# Fitting an antibody to an arginine-rich surface

How does a binder grip a site crowded with arginines? Each offers a charged tip that can pair with an acid, but also a flat face and a hydrocarbon stem that can lie against nonpolar groups. This is the choice posed by our target, a DUF3253 domain-containing protein from Mycosphaerellales.

Target sequence: MPEDGSDGEHAILKRHLTDFLRKREPPKTFCPSEVARACSAAELTELGFASWRDAMPAIRDIAWQMRESGDLEILQKGNSVGGVGPDEVTGPIRIRRTAG

Starting antibody Fv: VH: QVQLVESGGGVVRPGRSLRLSCAASGFTLDDYEMNWVRQAPGKGLEWVAYIGYTGNNIYYRDSVKGRFTISRDDSKNTLYLQMNSLRTEDTAVYYCARITVFTGDDDEVTSYSVVWGLGTTVTVSS VL: DIVMTQSPLSLSVTPGEPASISCRSSQSLVDSYGYSYLDWYLQKPGHSPQLLIYLASNRFSGVPDRFSGSGSGTEYTLKISRVEAEDVGVYYCMQDMDDRPTFGQGTKLEIK

This is the structural model for those sequences.
Amino acid sequence: MPEDGSDGEHAILKRHLTDFLRKREPPKTFCPSEVARACSAAELTELGFASWRDAMPAIRDIAWQMRESGDLEILQKGNSVGGVGPDEVTGPIRIRRTAG
Amino acid sequence: QVQLVESGGGVVRPGRSLRLSCAASGFTLDDYEMNWVRQAPGKGLEWVAYIGYTGNNIYYRDSVKGRFTISRDDSKNTLYLQMNSLRTEDTAVYYCARITVFTGDDDEVTSYSVVWGLGTTVTVSS
Amino acid sequence: DIVMTQSPLSLSVTPGEPASISCRSSQSLVDSYGYSYLDWYLQKPGHSPQLLIYLASNRFSGVPDRFSGSGSGTEYTLKISRVEAEDVGVYYCMQDMDDRPTFGQGTKLEIK
């Protein structure tokens, strides 16, 4: 699924995130670092990143955008964060595909 | 029930090849990054190779780069290490391992799922 | 690659006494979220390595609470509050910051 030309999205990162959403069937979760680690060295270079860790903020941003569209839920310590936004959430998160 | 079992070790002369296999049971490999780690007799643990989820992220220790090839066949739930141009210093027990620790605190794909194989012995001698 | 240096390399301990093992890395193992990618393993004689401590300070399932891990940055410590006979083996620290894990040299623990 290519970018539609939006400058706020990383098509490579969104593809990897979407792949994890598809393969990690609920109740399984994954973290942003798993998505980042799935990027190849060539992909990281294309994105301008020195390491997979540099992709983490962008992956978190994409995850929050996709939560808003209803495609996934974000969890901390095993619980959905509910309706709070990214400014109200600190620390590590987990991601899970919505059941439907 | 979660298990990794290596096979394919043996005794070979320098310059020859061996192919190691690692059969996974109780879990599906396609969820996990995988590694080979070796241990020479009486020595410490030494990482050899890593392969990521997609198989495109592959890293080797410098001393085996160009000679060893890690691969995965997720349809067979099996990890491989092709070892070419073997040297006496490659003599070791070889483990396949699921050792990547993930952040977060709540599921079966966290560090609680770390698994090491039983090991297979490779001896390279004249 | 990140070099991991363990100290001591050999340790002889009277049962019931404490033991402490240090691990130093050539660069920080802490990510921007505060996780330290440092694990401790025990390899008992004749066995595969078994995980004791992950992410510097978390005990793996089934590991007795006499084992504890601490540290951050480049310096990490494994402590055993009271060494028991079954603790004999070789202890390794391992880092996994960047998908190229590396191990310390190992610390052989023996009972005096």

All structures and outcomes here are computed predictions, untested by experiment. Numbering is sequential along each chain. Binder residues carry VH or VL, and residues without a chain label belong to the target. Each design is built on and compared with the current lead, initially the starting Fv.

## VH D30S, VH T103M and VL M97F

In which direction do these substitutions shift affinity?

Prediction: Upward; affinity likely rises, and this design becomes the current lead.

VH M103 keeps the threonine's backbone hydrogen bond to R94 and adds packing against P92. VL F97 holds R53 as the methionine does, while VH S30 gives up a backbone hydrogen bond to K23. The new nonpolar contact is a plausible benefit, but this comparison cannot apportion credit.

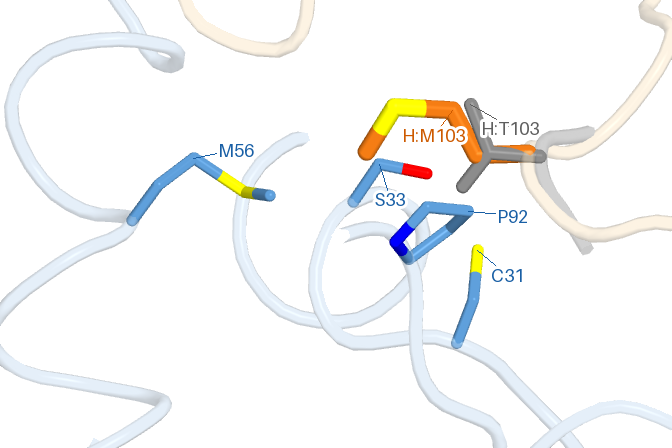
VH T103M is shown with the old side chain in gray, the new one in orange, and target C31, S33, M56 and P92 in blue. Here and below, any dashes link polar atoms that lie close in one sampled model; a bond that most other predictions lack is treated as absent in the text.

## VH M103T

Suppose we leave VH M103T off the panel. Do we miss a better binder?

Prediction: No; modelled binding declines, so methionine stays.

This reversal isolates one position. Threonine preserves the backbone bond to R94 but loses P92, and several hydrogen bonds disappear elsewhere. Methionine's longer, flexible side chain probably helps by reaching the proline ring.

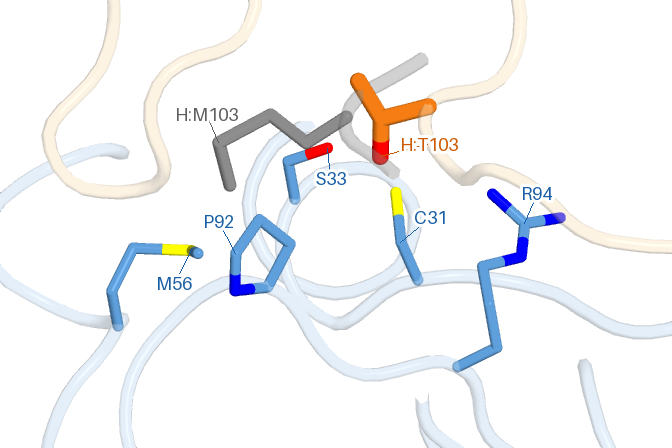
VH M103T beside target C31, S33, M56, P92 and R94.

## VH E33D and VH T100Q

Does this pair improve binding?

Prediction: No, it is a large computed regression, and the lead stands.

In the lead, VH E33 forms a salt bridge with R37, which VH T100 only grazes. The variant has no reliable placement, so its contacts are unknown. Aspartate may be too short for the bridge, or glutamine may crowd it.

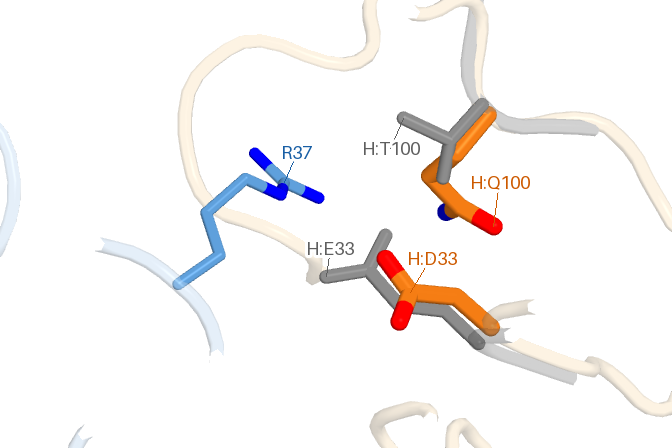
VH E33D and VH T100Q near target R37, with the variant laid onto the earlier design's pose.

## VL Y35D and VL D99L

Rank this design against the current lead: which binds more strongly?

Prediction: The variant is expected to be stronger and takes over as lead.

VL L99 trades a salt bridge with R37 for packing against it. VL D35 largely gives up the tyrosine's contact with P92, and VH E108 now meets T29. Although the substitutions are not separated, the result suggests that R37, already paired with other acids, can accept a nonpolar neighbor.

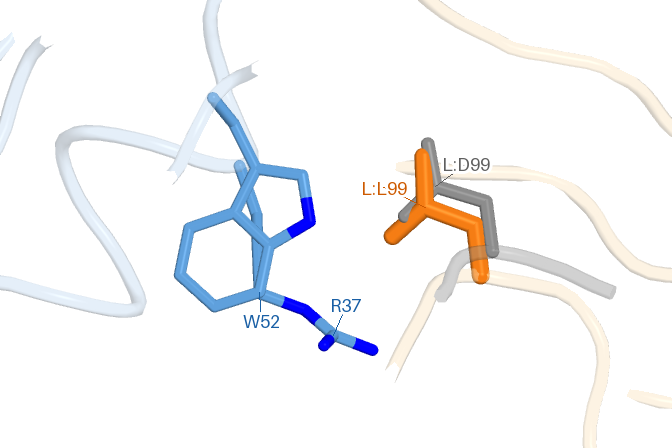
VL D99L with target R37 and W52.

## VH Y53N, VH Y112Q and VL Y33F

Does replacing these tyrosines reduce affinity?

Prediction: Yes, predicted affinity falls, and the tyrosines stay.

VH Y53 lies across F20, E34, R37 and A38 and hydrogen-bonds to E34; the smaller asparagine retains only F20. VL F33 preserves packing with M56 and R60, and VH position 112 has no stable contact before or after. The missing VH Y53 ring is therefore the likeliest cause.

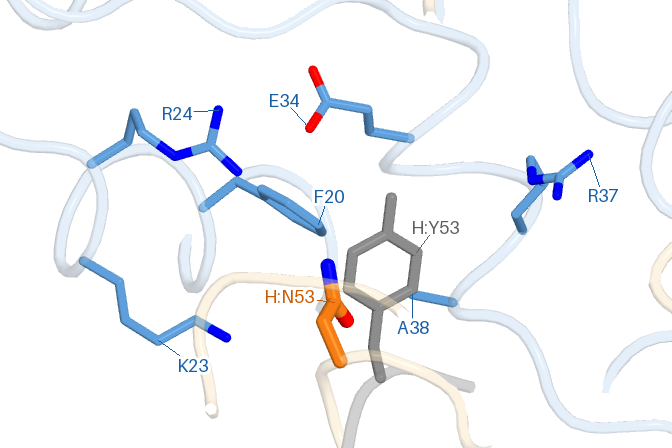
VH Y53N among target F20, K23, R24, E34, R37 and A38.

## VH E33F and VL Y33F

If the binder carries both phenylalanines, does binding get stronger?

Prediction: No, it is expected to weaken sharply, and neither is kept.

The lead uses VH E33 to pair with R37 and VL Y33 to cover M56 and R60. The variant yields no trustworthy pose for comparison. Since VL F33 maintains its packing in the preceding design, suspicion falls on removing the glutamate's charge and adding bulk there.

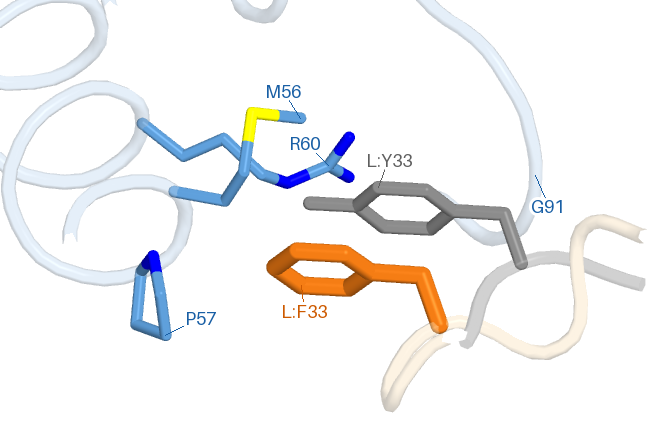
VL Y33F with target M56, P57, R60 and G91.

## VH N57D

Which way does VH N57D move affinity?

Prediction: Downward; computed affinity drops steeply, so asparagine remains.

VH N57 hydrogen-bonds to the backbone of C39. Aspartate instead rests against S40 and bonds to the backbone of A41, the pose shifts, and VH N56 loses its bond to the A38 backbone. An amide can donate a hydrogen bond to a carbonyl, whereas a carboxylate cannot, which may explain the rearrangement.

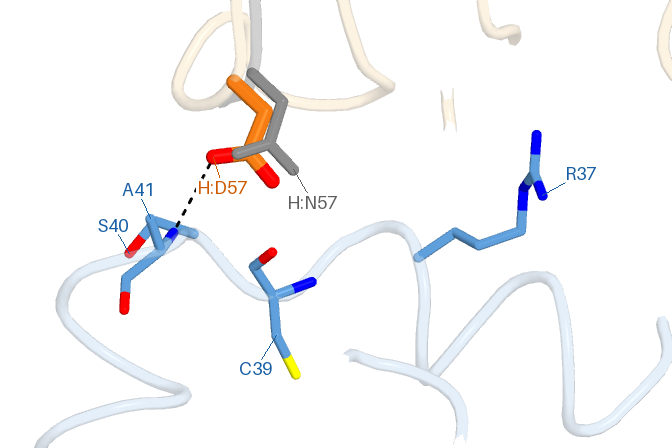
VH N57D alongside target R37, C39, S40 and A41.

## VH Y112D

If we drop VH Y112D from the panel, are we overlooking a better binder?

Prediction: No, modelled binding is about the same, and the lead is unchanged.

Neither side chain touches the target consistently, which fits a tolerant position. Contacts from VH Y32 to R24 and VH N56 to A38 lapse without evident cost.

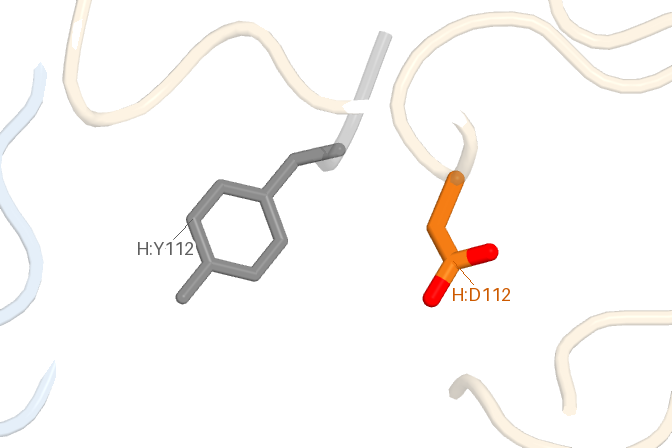
VH Y112D, with the old binder laid onto the new pose and no target residue close enough to draw.

## VL Y33L

Is VL Y33L an improvement?

Prediction: No; expected binding is neither better nor worse, and tyrosine stays.

Leucine retains M56 but lets go of R60, while VL D31 gains packing against R53. A nonpolar side chain beside M56 seems sufficient, even without a ring.

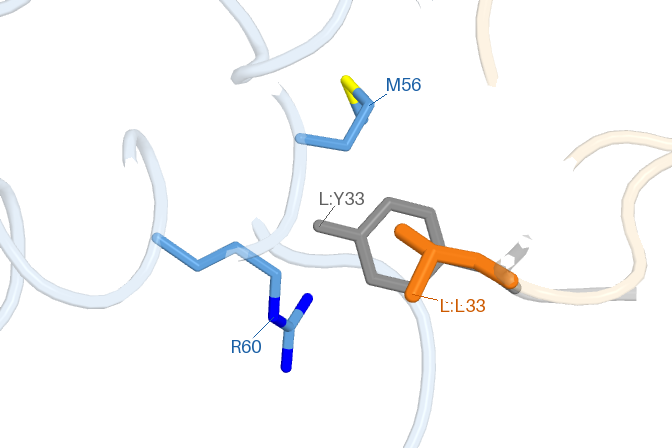
VL Y33L near target M56 and R60, with the old binder laid onto the new pose.

## VH F102D

Which binds more strongly, VH F102D or the current lead?

Prediction: The lead is computed to bind more strongly and keeps its place.

VH F102 spreads over C31, S33, E34 and R37. Aspartate gains a salt bridge with R24 but surrenders that packing and puts a negative charge near E34. VH M103 also loses P92. The new ion pair apparently cannot repay these costs.

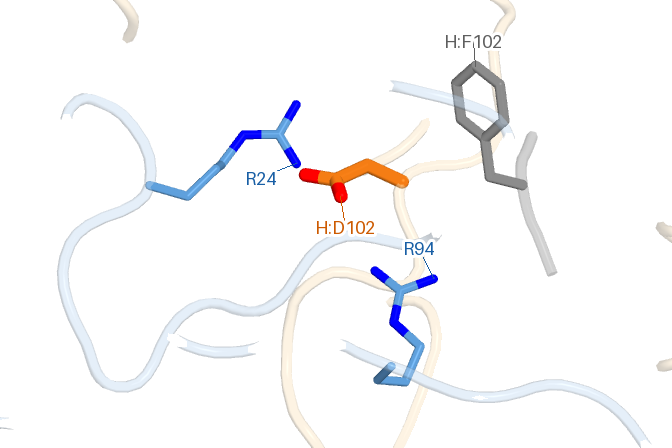
VH F102D with target R24 and R94, the old binder laid onto the new pose.

## VH F102N, VH G104W and VH Y112E

Do these substitutions lower affinity?

Prediction: Yes, modelled affinity decreases, and none carries forward.

VH N102 only brushes the surface that phenylalanine covers. VH W104 reaches C31, S33, M56 and P92, where glycine merely skims R94, and VH position 112 still lacks a steady partner. Packing with K23, R24 and R37 is lost elsewhere. The added ring seemingly fails to replace the removed one, though its own effect is unresolved.

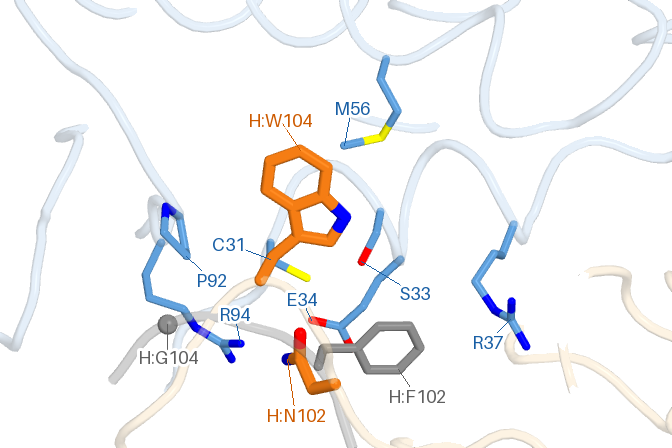
VH F102N and VH G104W among target C31, S33, E34, R37, M56, P92 and R94.

## VH G104D and VH D105W

In which direction does this pair push affinity?

Prediction: Downward; affinity likely drops, and the lead stands.

Both new side chains press against R94, which the old residues hardly reach. Meanwhile VH M103 loses P92, VH Y32 loses R24 and VH E108 loses T29. Replacing a flexible glycine and adding bulk next door may reshape CDR-H3 at the expense of existing contacts.

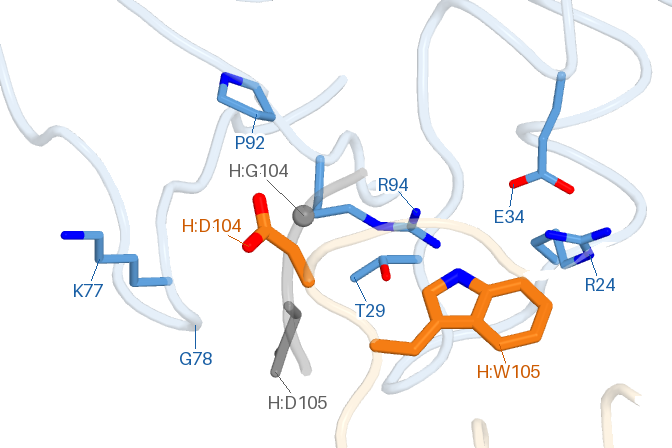
VH G104D and VH D105W with target residues including R24, T29, P92 and R94.

## VH F102Q and VH Y112D

Would setting this pair aside mean missing a better binder?

Prediction: No; predicted binding declines, and neither substitution is retained.

Glutamine abandons the ring's packing for a glancing contact with R24, and VH Y53 loses its hydrogen bond to E34. VH D112 again has no lasting contact. Because VH Y112D alone is about neutral, VH F102Q probably accounts for the decline.

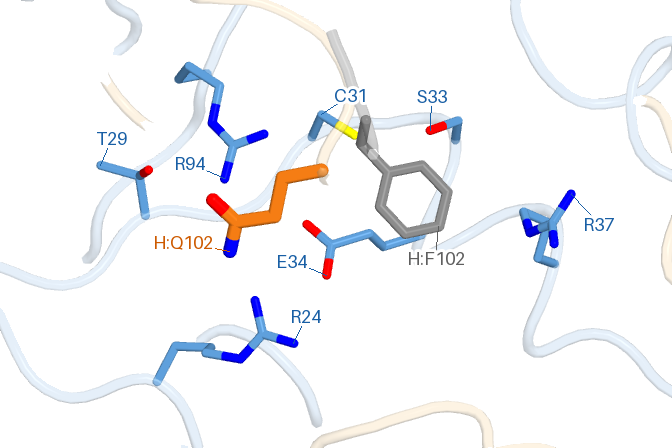
VH F102Q with target residues including R24, C31, S33, E34 and R37.

## VH F102K

Does VH F102K make a better binder?

Prediction: No, it is a modelled regression, so phenylalanine stays.

Of the ring's partners, lysine keeps only E34, with no salt bridge to it. VH D31 gains one with K28, but other packing with K23, R24 and R37 disappears. Acidic, neutral polar and basic replacements all accompany poorer predictions, suggesting that this patch prefers a broad nonpolar face.

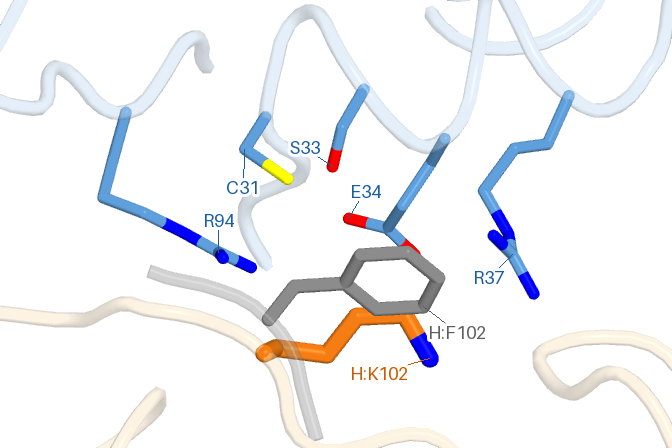
VH F102K beside target C31, S33, E34, R37 and R94.

## VL L99G

Set VL L99G against the current lead: which holds the target more tightly?

Prediction: The lead, by a wide computed margin, and it remains in place.

Leucine lies against R37, whereas glycine scarcely reaches it. VH N56 also loses its bond to A38, and VH E108 leaves T29. Removing the side chain probably opens a gap beside the arginine and may loosen CDR-L3.

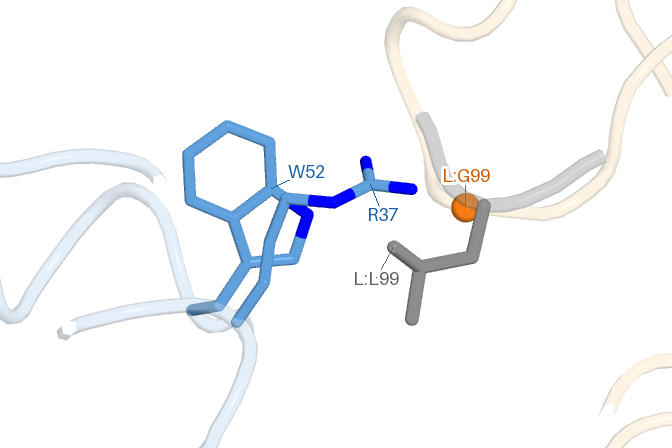
VL L99G near target R37 and W52.

## VL D96E

Does VL D96E reduce affinity?

Prediction: Yes, expected affinity falls, and aspartate is kept.

VL D96 forms a salt bridge with R37. Glutamate has the same charge, yet makes only marginal contact with R37 and R53, and packing with R24, T29 and R60 is lost elsewhere. Its extra methylene may misplace the carboxylate and disturb the surrounding fit.

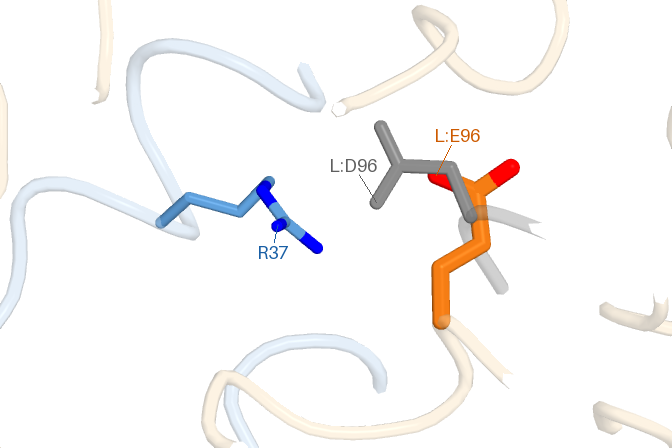
VL D96E beside target R37.

## VL L99Y

If the binder carries VL L99Y, does binding strengthen?

Prediction: Yes, modelled binding gets stronger, and this design becomes the lead.

Tyrosine keeps leucine's contact with R37 and extends to W52, plausibly because a larger, flat ring suits both arginine and tryptophan. VH V109 gains packing against R94. The improvement comes despite losing the VL D96 salt bridge to R37, the VH M103 backbone bond to R94 and the VH E108 contact with T29.

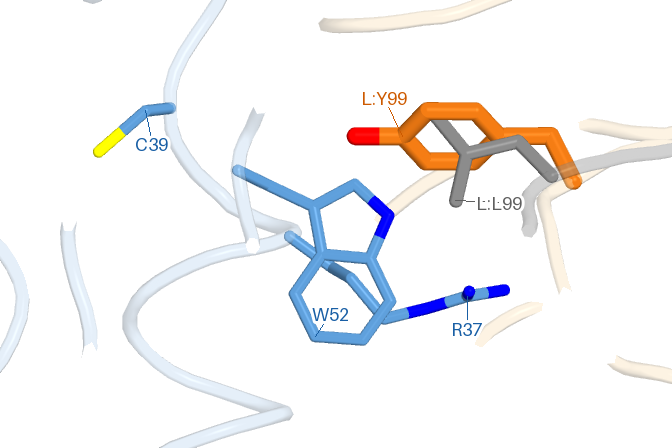
VL L99Y with target R37, C39 and W52.

## What does this target want from a binder?

The best design overall carries VH D30S, VH T103M, VL Y35D, VL M97F and VL D99Y, and is predicted to bind far better than the start, with a confidently modelled interface.

Final sequence: VH: QVQLVESGGGVVRPGRSLRLSCAASGFTLSDYEMNWVRQAPGKGLEWVAYIGYTGNNIYYRDSVKGRFTISRDDSKNTLYLQMNSLRTEDTAVYYCARITVFMGDDDEVTSYSVVWGLGTTVTVSS VL: DIVMTQSPLSLSVTPGEPASISCRSSQSLVDSYGDSYLDWYLQKPGHSPQLLIYLASNRFSGVPDRFSGSGSGTEYTLKISRVEAEDVGVYYCMQDFDYRPTFGQGTKLEIK

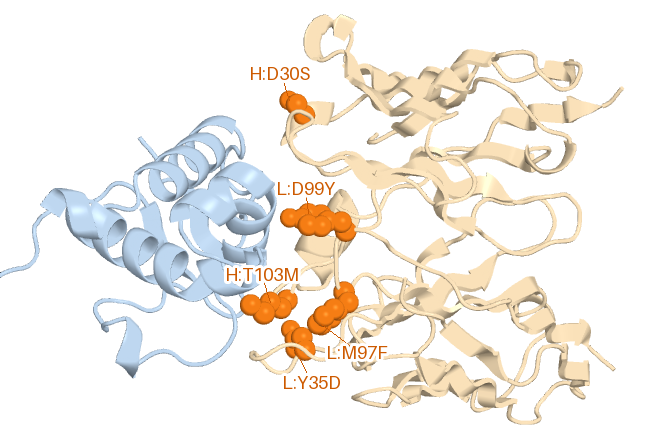
The whole final complex, with the target in pale blue, the binder in pale orange and side chains that differ from the start as orange spheres.

The predictions favor surrounding R37 with both charge and packing: glutamate at VH 33, tyrosine at VH 53, phenylalanine at VH 102, and tyrosine at VL 99, which also reaches W52. Support for the first two comes from contacts and combined substitutions, while the latter two are tested singly. Around this center, the predictions favor methionine at VH 103 against P92 and asparagine at VH 57 bonding to the target backbone. VL F97 lies against R53, though its separate contribution is unknown.

They disfavor polar or charged replacements at VH 102, aspartate at VH 57, glycine at VL 99, and the tested combinations that replace VH G104. Aspartate is preferred to glutamate at VL 96, even though its salt bridge appears dispensable. There is more latitude at VH 112, which accepts aspartate, and VL 33, which accepts leucine. On this positively charged surface, the predictions reward precisely placed acids with broad nonpolar side chains packed around them.